# A nanobody against the strand and helix of a plant SUMO

A tyrosine sits where a beta strand meets a helix on our target, a small ubiquitin-related modifier (SUMO) from Brassicaceae. Valine, isoleucine and alanine form a greasy patch around it, bordered by lysines, an arginine and several asparagines. The binder is a nanobody that addresses this surface mainly through its CDR2 and CDR3 loops. All structures and outcomes here come from computation, and none has been measured in an experiment.

Target sequence: MVSSSTTISVSCAPKKSRSRTPQKKITVKVKTQQGGEEDVYKIGYGTHMSRLMEAYCNNRNLEEGTVRFIFGKKQLKPRSTPAQLRMEEGDVIDIVTDQDGA

Starting nanobody: QLQLQESGPGLVKPSETLSLTCTVSGGSVSDKYTIWGWIRQPPGKGLEWIGHINSGDIITYNPSLENRVTISVDTSKNQFSLKLSSVTAADTAVYYCARGAAKGTEYDHRGQGTLVTVSS

The predicted pose of the binder on its target:
């Protein structure tokens, strides 16, 4: 019953329950160096980037430890959110799959 | 036994929004190990991936459709939906909803499909 769902059952005694509108979602593009391939995601403005990272790796059948996600010349932190990163619609995350840094 | 059933209008006017709903039975749209997706087959063409949603909150979609696709989940009704905005005749197709494994994005079930025609 964590906040992963934006739908909350209304009851007479809600705990910290406010009727929640779905959080704002933004479009983020993920580009790889290897082929110029581009994936497009919609992610909630308050959602941890680890969710995007996992989705990307699952979609591309990649191991998460072999992939670095770069935004604004810095490696993304898994618990960062688009809100904290001040991301805007259509922002681009770069993928580096070079294993040498391991 | 998992069943997926598409529903929605079969005729949509150009510039309007195509809206489809998939009702899921025998499984949960909230399952964290699955993706719930939409695929279409335009006349005379092969299957084209539209997009899918992971664990109820991350949408991945075909870049060629990028700003026109919305996929959403209604856990109370165990449904997920597609909205495709600003349609043209090129969006005429048989639309399928589908379920697959999150790892590797292989679809293992799909509905019967529903024809949506975009015409004046």
């Amino acid at each position: 019953m964590v906040s992963s769902s934006t739908t909350i059952s209304v009851s007479c005694a809600p705990k910290k329950s406010r009727s929640r509108t779905p959080q704002k979602k933004i479009t983020v593009k993920v580009k790889t160096q290897q082929g110029g391939e581009e994936d497009v995601y919609k992610i909630g403005y308050g959602t941890h980037m680890s969710r995007l990272m996992e989705a990307y790796c699952n979609n591309r059948n990649l191991e998460e430890g072999t992939v670095r996600f770069i935004f604004g010349k810095k490696q993304l932190k898994p618990r960062s959110t688009p809100a904290q990163l001040r991301m805007e619609e259509g922002d681009v995350i770069d993928i580096v799959t070079d294993q040498d840094g391991a | 036994q998992l069943q997926l059933q598409e529903s929605g209008p079969g005729l949509v006017k150009p510039s309007e929004t195509l809206s489809l709903t998939c009702t899921v039975s025998g499984g949960s749209v909230s399952d964290k190990y699955t993706i719930w997706g939409w695929i279409r087959q335009p006349p005379g063409k092969g299957l084209e991936w539209i997009g899918h949603i992971n664990s109820g909150d991350i949408i991945t979609y075909n870049p060629s459709l990028e700003n026109r696709v919305t996929i959403s989940v209604d856990t109370s009704k165990n449904q997920f939906s597609l909205k495709l905005s600003s349609v043209t005749a090129a969006d005429t197709a048989v639309y399928y909803c589908a379920r697959g494994a999150a790892k590797g994005t292989e679809y293992d079930h799909r509905g019967q499909g529903t024809l949506v025609t975009v015409s004046s």

Residues are numbered sequentially along each chain, without an antibody numbering scheme. Each candidate carries one or two replacements and is compared with the parent, meaning the best design so far.

## CDR2 between the strand and the helix

The first candidate is Asn54Leu, in CDR2. In the parent, this asparagine only brushes Arg51, Ala55 and Asn59 on the target's helix. The replacement is predicted to be severely damaging. No reliable bound arrangement emerges, so there are no new contacts to inspect. Such light contacts do not explain so large a loss, although asparagine often stabilizes turns and may help shape this loop.

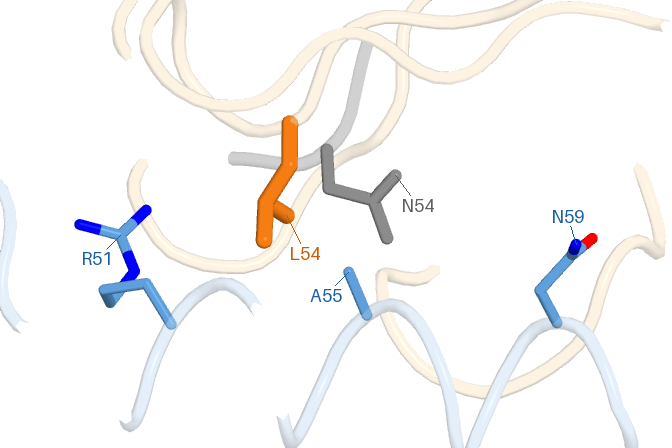
Asn54Leu beside target Arg51, Ala55 and Asn59, with the old side chain in gray, the new one in orange and target residues in blue. Only one of the repeated predictions is pictured each time, with dashes for its possible hydrogen bonds; the text follows the consensus of the predictions, so the two can differ.

Further along CDR2, Asp57Ser changes an aspartate that forms a salt bridge with target Arg51 and a backbone hydrogen bond with target Lys25. The prediction is that this is damaging, and the nanobody's placement becomes uncertain. Serine can still hydrogen bond, but it has no negative charge to offer this basic corner of the target, which may account for the loss.

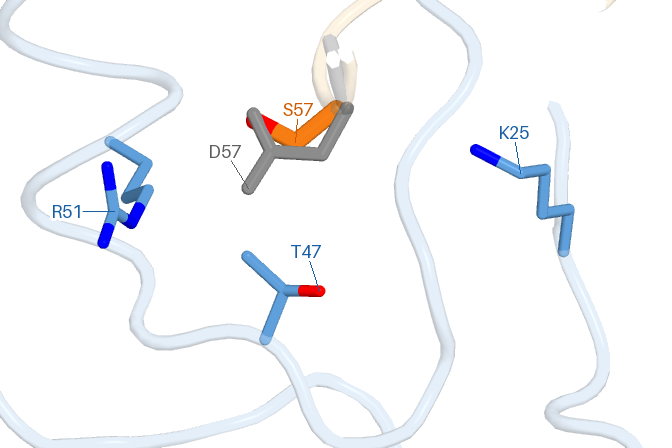
Asp57Ser with target Lys25, Thr47 and Arg51.

The next candidate pairs Ile58Leu in CDR2 with Gly104Lys in CDR3. The isoleucine nestles among target Tyr41, Ile43, Arg51 and Ala55, spanning strand and helix, while the glycine shares a backbone hydrogen bond with target Asn58. Together the replacements are predicted to be highly damaging, with no dependable structure for the complex. Leucine branches at a different carbon and may fit poorly, or lysine may crowd a close backbone approach. The pair does not tell us which matters more.

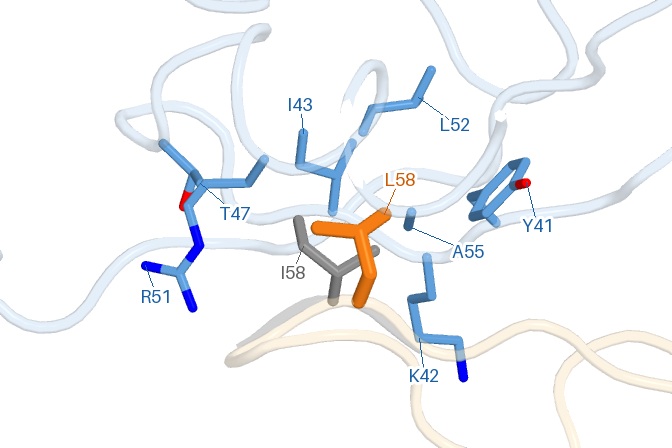
Ile58Leu among target Tyr41, Ile43, Arg51, Ala55 and their neighbours.

Asn54Ser with Asp57Gly shrinks two CDR2 residues, one lying lightly against the target's helix and the other paired with target Arg51. This combination is predicted to be severely damaging. The nanobody again has no settled position. Losing the charge while loosening the loop is a plausible cause, though neither replacement is tested alone.

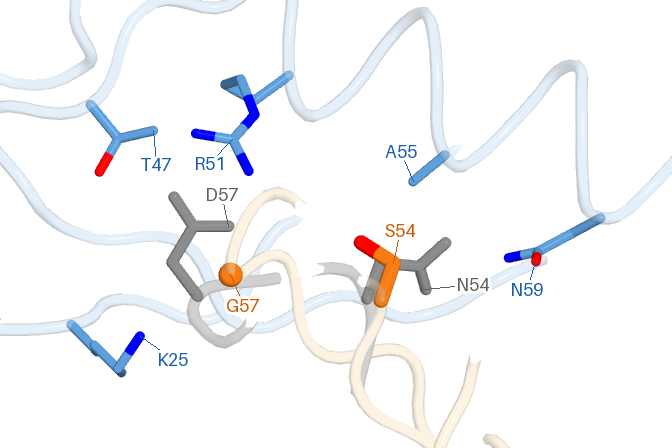
Asn54Ser and Asp57Gly, overlaid on the parent's pose, near target Lys25, Thr47, Arg51, Ala55 and Asn59.

Asp57Trp puts a large aromatic ring in place of the aspartate that engages target Lys25 and Arg51. It is predicted to be very damaging, more so than serine at this position. Its contacts cannot be read with confidence. Every replacement tried here removes the acid, and tryptophan probably adds a problem of bulk.

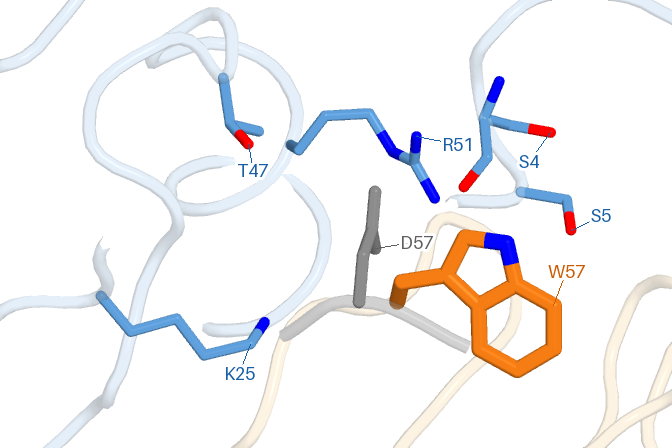
Asp57Trp, overlaid on the parent's pose, with target residues including Lys25, Thr47 and Arg51.

Another candidate combines His52Leu and Ile58Glu. The binder's histidine hydrogen bonds to target Asn59, and its isoleucine occupies the patch beside target Tyr41. The result is predicted to be strongly damaging, and no convincing complex forms. Leucine's side chain cannot make the histidine's bond, and glutamate brings a charge into largely nonpolar packing. Either or both could be responsible.

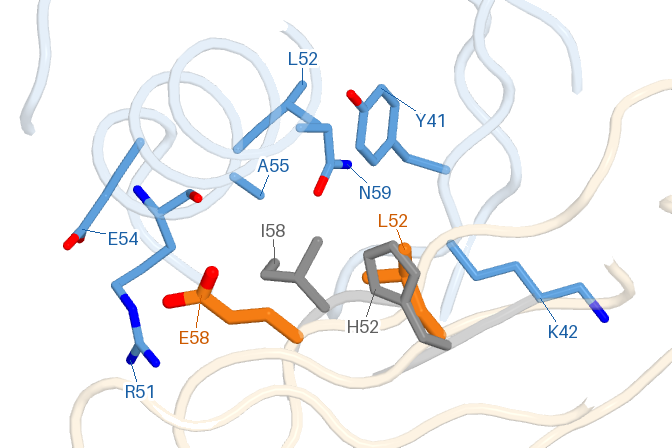
His52Leu and Ile58Glu, overlaid on the parent's pose, with target residues including Tyr41, Arg51, Ala55 and Asn59.

Ile59Pro alters a CDR2 residue whose backbone hydrogen bonds to the backbone of target Lys42. Proline is predicted to be severely damaging here, leaving the binding geometry unresolved. It lacks an amide hydrogen and restricts the shape of the chain, so it likely disrupts the pairing of CDR2 with the target's strand.

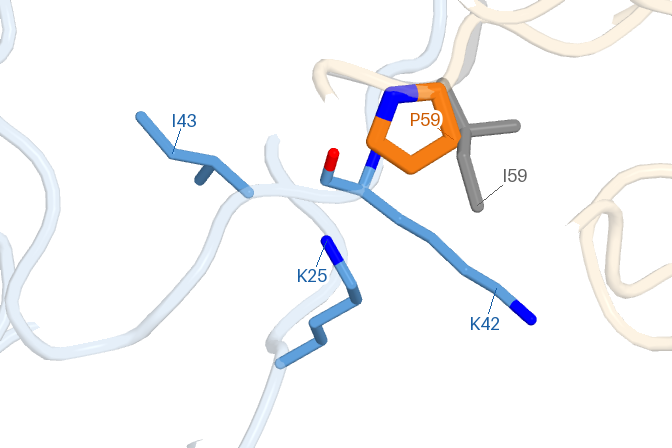
Ile59Pro, overlaid on the parent's pose, beside target Lys25, Lys42 and Ile43.

## CDR3 at the end of the helix

With the starting design still the parent, Thr105Gly and Tyr107Phe arrive together in CDR3. The threonine rests against target Asn59, while the tyrosine has no consistent contact with the target. This pair is predicted to be advantageous, and both replacements carry forward.

The nanobody shifts its pose. Its Gly105 only grazes target Asn58 and Asn59, and its Phe107 also lacks a steady partner, so direct contacts do not explain the gain. Glycine may let the loop settle more comfortably, but neither replacement can take the credit alone.

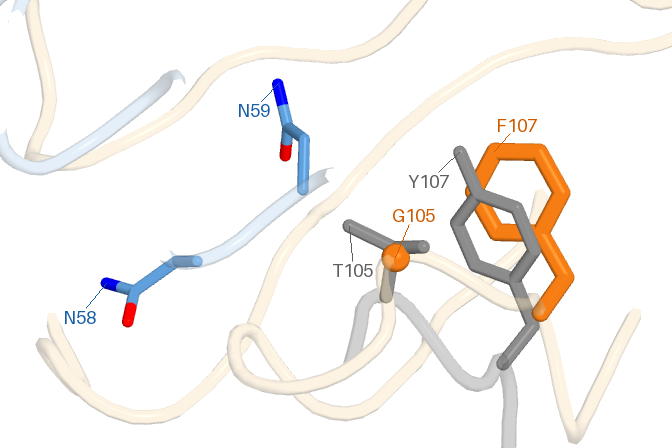
Thr105Gly and Tyr107Phe with target Asn58 and Asn59.

## The face of the sheet

Tyr61Trp sits at the far end of CDR2. The tyrosine hydrogen bonds to target Thr27, pairs its backbone with target Val40, and leans on that valine and target Lys42. Tryptophan is predicted to be advantageous and becomes part of the parent.

The new ring lies across target Thr27, Val40, Tyr41 and Lys42. The pose moves, and the old hydrogen bonds at this position disappear. So do the contacts of binder Pro63, Val69 and Lys103 with target Val40, Lys42 and Asn61, respectively. Broader coverage of the sheet appears to outweigh those losses.

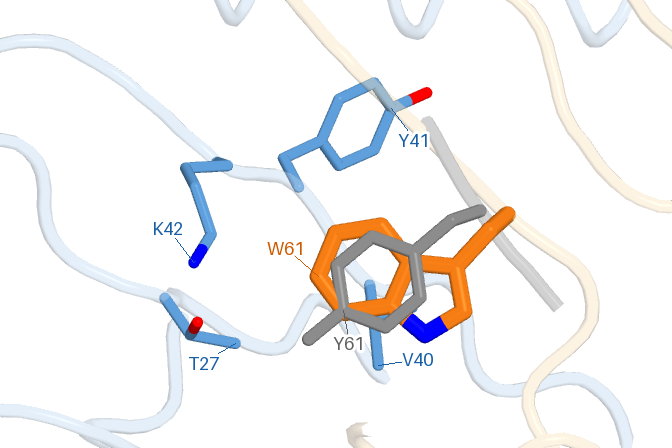
Tyr61Trp against target Thr27, Val40, Tyr41 and Lys42.

## Along the helix

Ile58Glu now appears alone, replacing the isoleucine that touches target Tyr41, Ile43, Arg51 and Ala55. It is predicted to be severely damaging, with no trustworthy pose. A nearby arginine might seem to invite an acid, but the cost of stripping water from a carboxylate in this greasy spot probably exceeds any attraction.

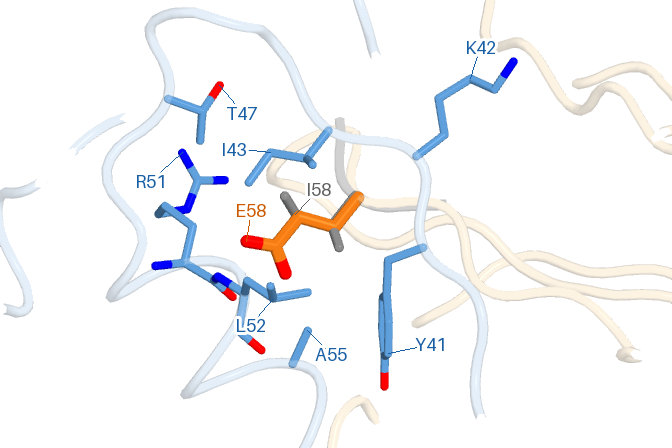
Ile58Glu, overlaid on the parent's pose, among target residues including Tyr41, Ile43, Arg51 and Ala55.

In CDR3, Gly104Asn adds a side chain where the binder's backbone bonds to that of target Asn58. The replacement is predicted to be damaging. The pose shifts, the hydrogen bond is lost, and the new asparagine makes only glancing contact with target Asn58. Glycine's small size or backbone freedom may be what allows the close approach, which would also fit the earlier candidate containing Gly104Lys.

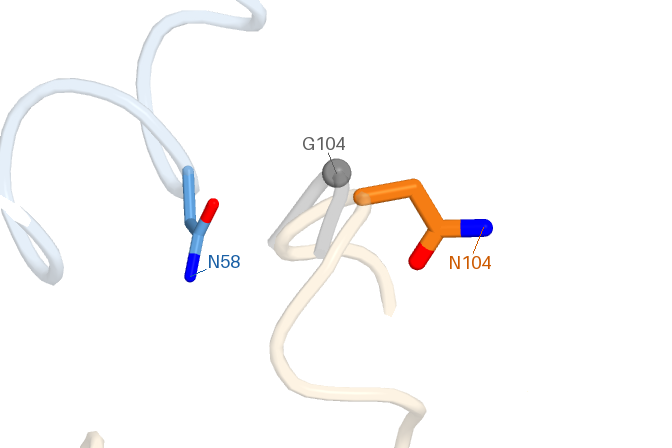
Gly104Asn beside target Asn58, with the parent overlaid on the new pose.

Ile58Asn offers a neutral, polar side chain in place of the isoleucine wedged between the target's strand and helix. This is predicted to be highly damaging, and the nanobody cannot be placed reliably. Charge is therefore unlikely to be the whole problem with glutamate. The site seems to prefer a nonpolar group, perhaps one with isoleucine's particular shape.

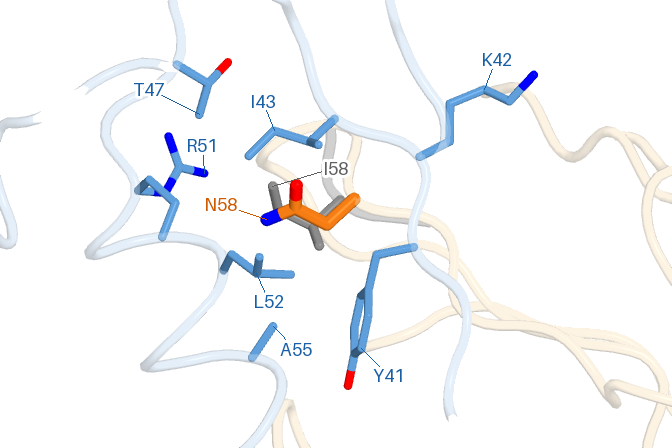
Ile58Asn, overlaid on the parent's pose, with target Tyr41, Ile43, Arg51, Ala55 and nearby residues.

## The strand around target Lys42

Ile59Glu and Trp61Phe change two strand-facing CDR2 residues at once. The isoleucine pairs through its backbone with target Lys42, and the tryptophan covers target Thr27 and Val40 through Lys42. The combination is predicted to be tolerated, ranking about level with the parent, which stays in place.

The glutamate keeps the backbone bond, lies against target Lys42 and forms a salt bridge with target Lys25. The phenylalanine touches only target Val40 and Lys42, with a backbone bond to the valine. Binder Pro63 and Val69 regain their contacts. A gain at one position may offset a loss at the other, or both changes may be neutral.

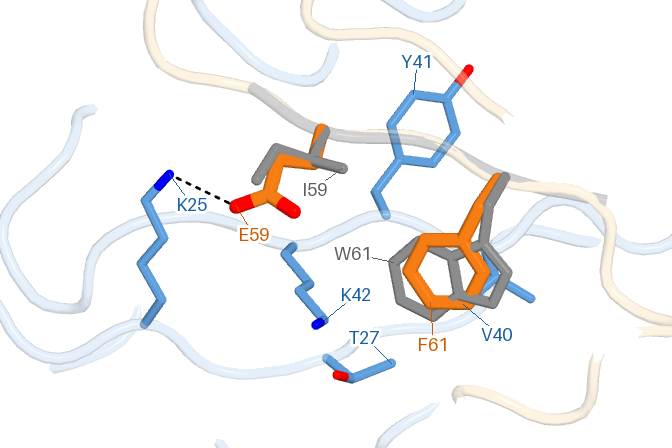
Ile59Glu and Trp61Phe with target Lys25, Thr27, Val40, Tyr41 and Lys42.

Ile59Tyr changes only the isoleucine, whose contact is that backbone bond to target Lys42. This candidate is predicted to be advantageous and becomes the parent. Tyrosine preserves the bond and adds packing against the same lysine, whose long hydrocarbon stem is a natural partner for a ring. That may explain the gain, though other contacts adjust too: binder Asp57 gains a hydrogen bond to target Thr47, and binder Ile58 loses touch with target Ala55.

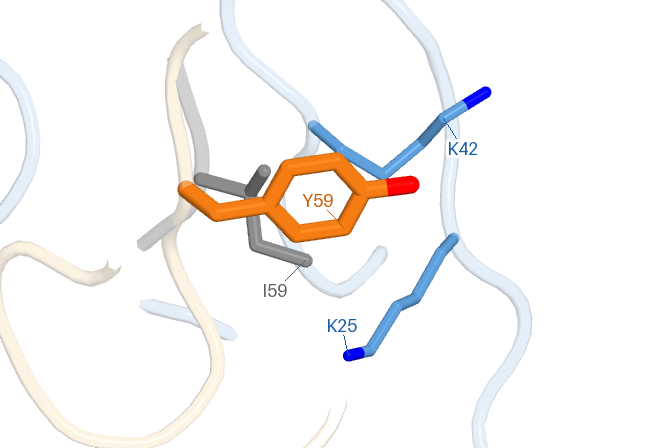
Ile59Tyr beside target Lys25 and Lys42.

Trp61Lys exchanges the ring spanning target Thr27, Val40, Tyr41 and Lys42 for a flexible, charged chain. The exchange is predicted to be severely damaging. The new lysine engages only target Val40, through packing and a backbone bond. Binder Asp57 and Pro63 recover contacts with target Lys25 and Val40, respectively, without rescuing the design. Lost coverage is the likely cause, perhaps compounded by repulsion from target Lys42.

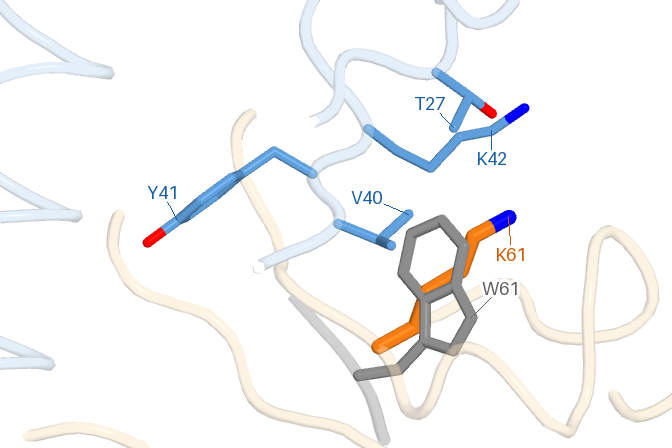
Trp61Lys with target Thr27, Val40, Tyr41 and Lys42.

Trp61Tyr puts the starting residue back in place of that same sheet-covering tryptophan. In this parent, it is predicted to be strongly damaging. The tyrosine bonds to the backbone of target Val40 but packs only against target Lys42.

Elsewhere, binder Ile58 and Tyr59 pick up target Ala55 and Lys25, respectively. Binder Thr60 trades its hydrogen bond with target Val40 for one with target Asn59, and binder Lys103 loses its bond to target Leu62. Reduced coverage again seems a likely reason. The penalty is larger than the earlier gain from Tyr61Trp, suggesting that this position's value depends on its neighbours.

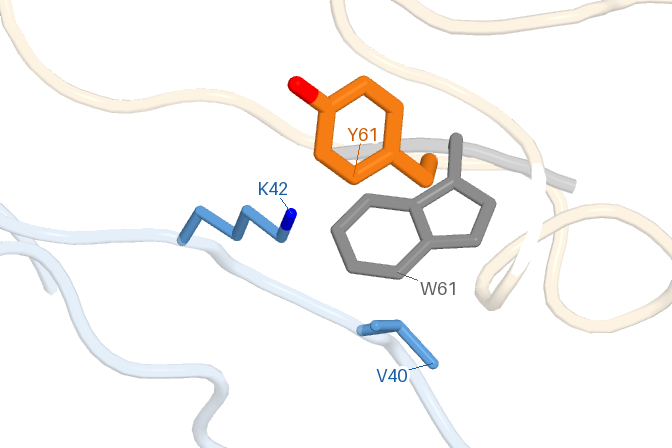
Trp61Tyr near target Val40 and Lys42, with the parent overlaid on the new pose.

## The whole interface

The best design carries Ile59Tyr, Tyr61Trp, Thr105Gly and Tyr107Phe. It ranks far above the start, and its interface is predicted with confidence.

Its sequence: QLQLQESGPGLVKPSETLSLTCTVSGGSVSDKYTIWGWIRQPPGKGLEWIGHINSGDIYTWNPSLENRVTISVDTSKNQFSLKLSSVTAADTAVYYCARGAAKGGEFDHRGQGTLVTVSS

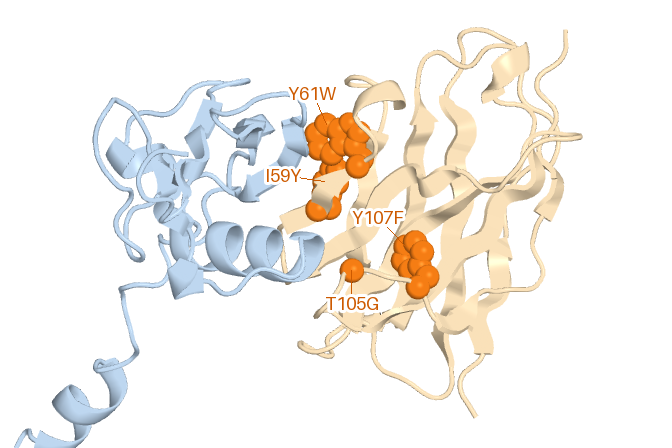
The whole complex, with the target in pale blue, the nanobody in pale orange and side chains that differ from the start as orange spheres.

For this target, the predictions favor a CDR2 that pairs with the exposed strand and covers the surface beside it. Binder position 58 prefers isoleucine, which ends up against target Ile43 and Arg51. Position 59 needs a backbone able to bond with target Lys42, and does best with tyrosine packing there too. Position 61 favors the broad ring of tryptophan, although phenylalanine is tolerated alongside Glu59.

Around that core, the favored binder keeps polar partners: His52 and Asn54 for target Asn59, and Asp57, which starts out paired with target Arg51 and finishes bonded to target Thr47. In CDR3, the predictions favor Gly104 against the backbone of target Asn58, with Gly105 and Phe107 as a pair.

They argue against polar or charged side chains at binder position 58, proline at 59, leucine at 54, removing the acid at 57, adding a side chain at 104, and trading the tryptophan at 61 for lysine or tyrosine.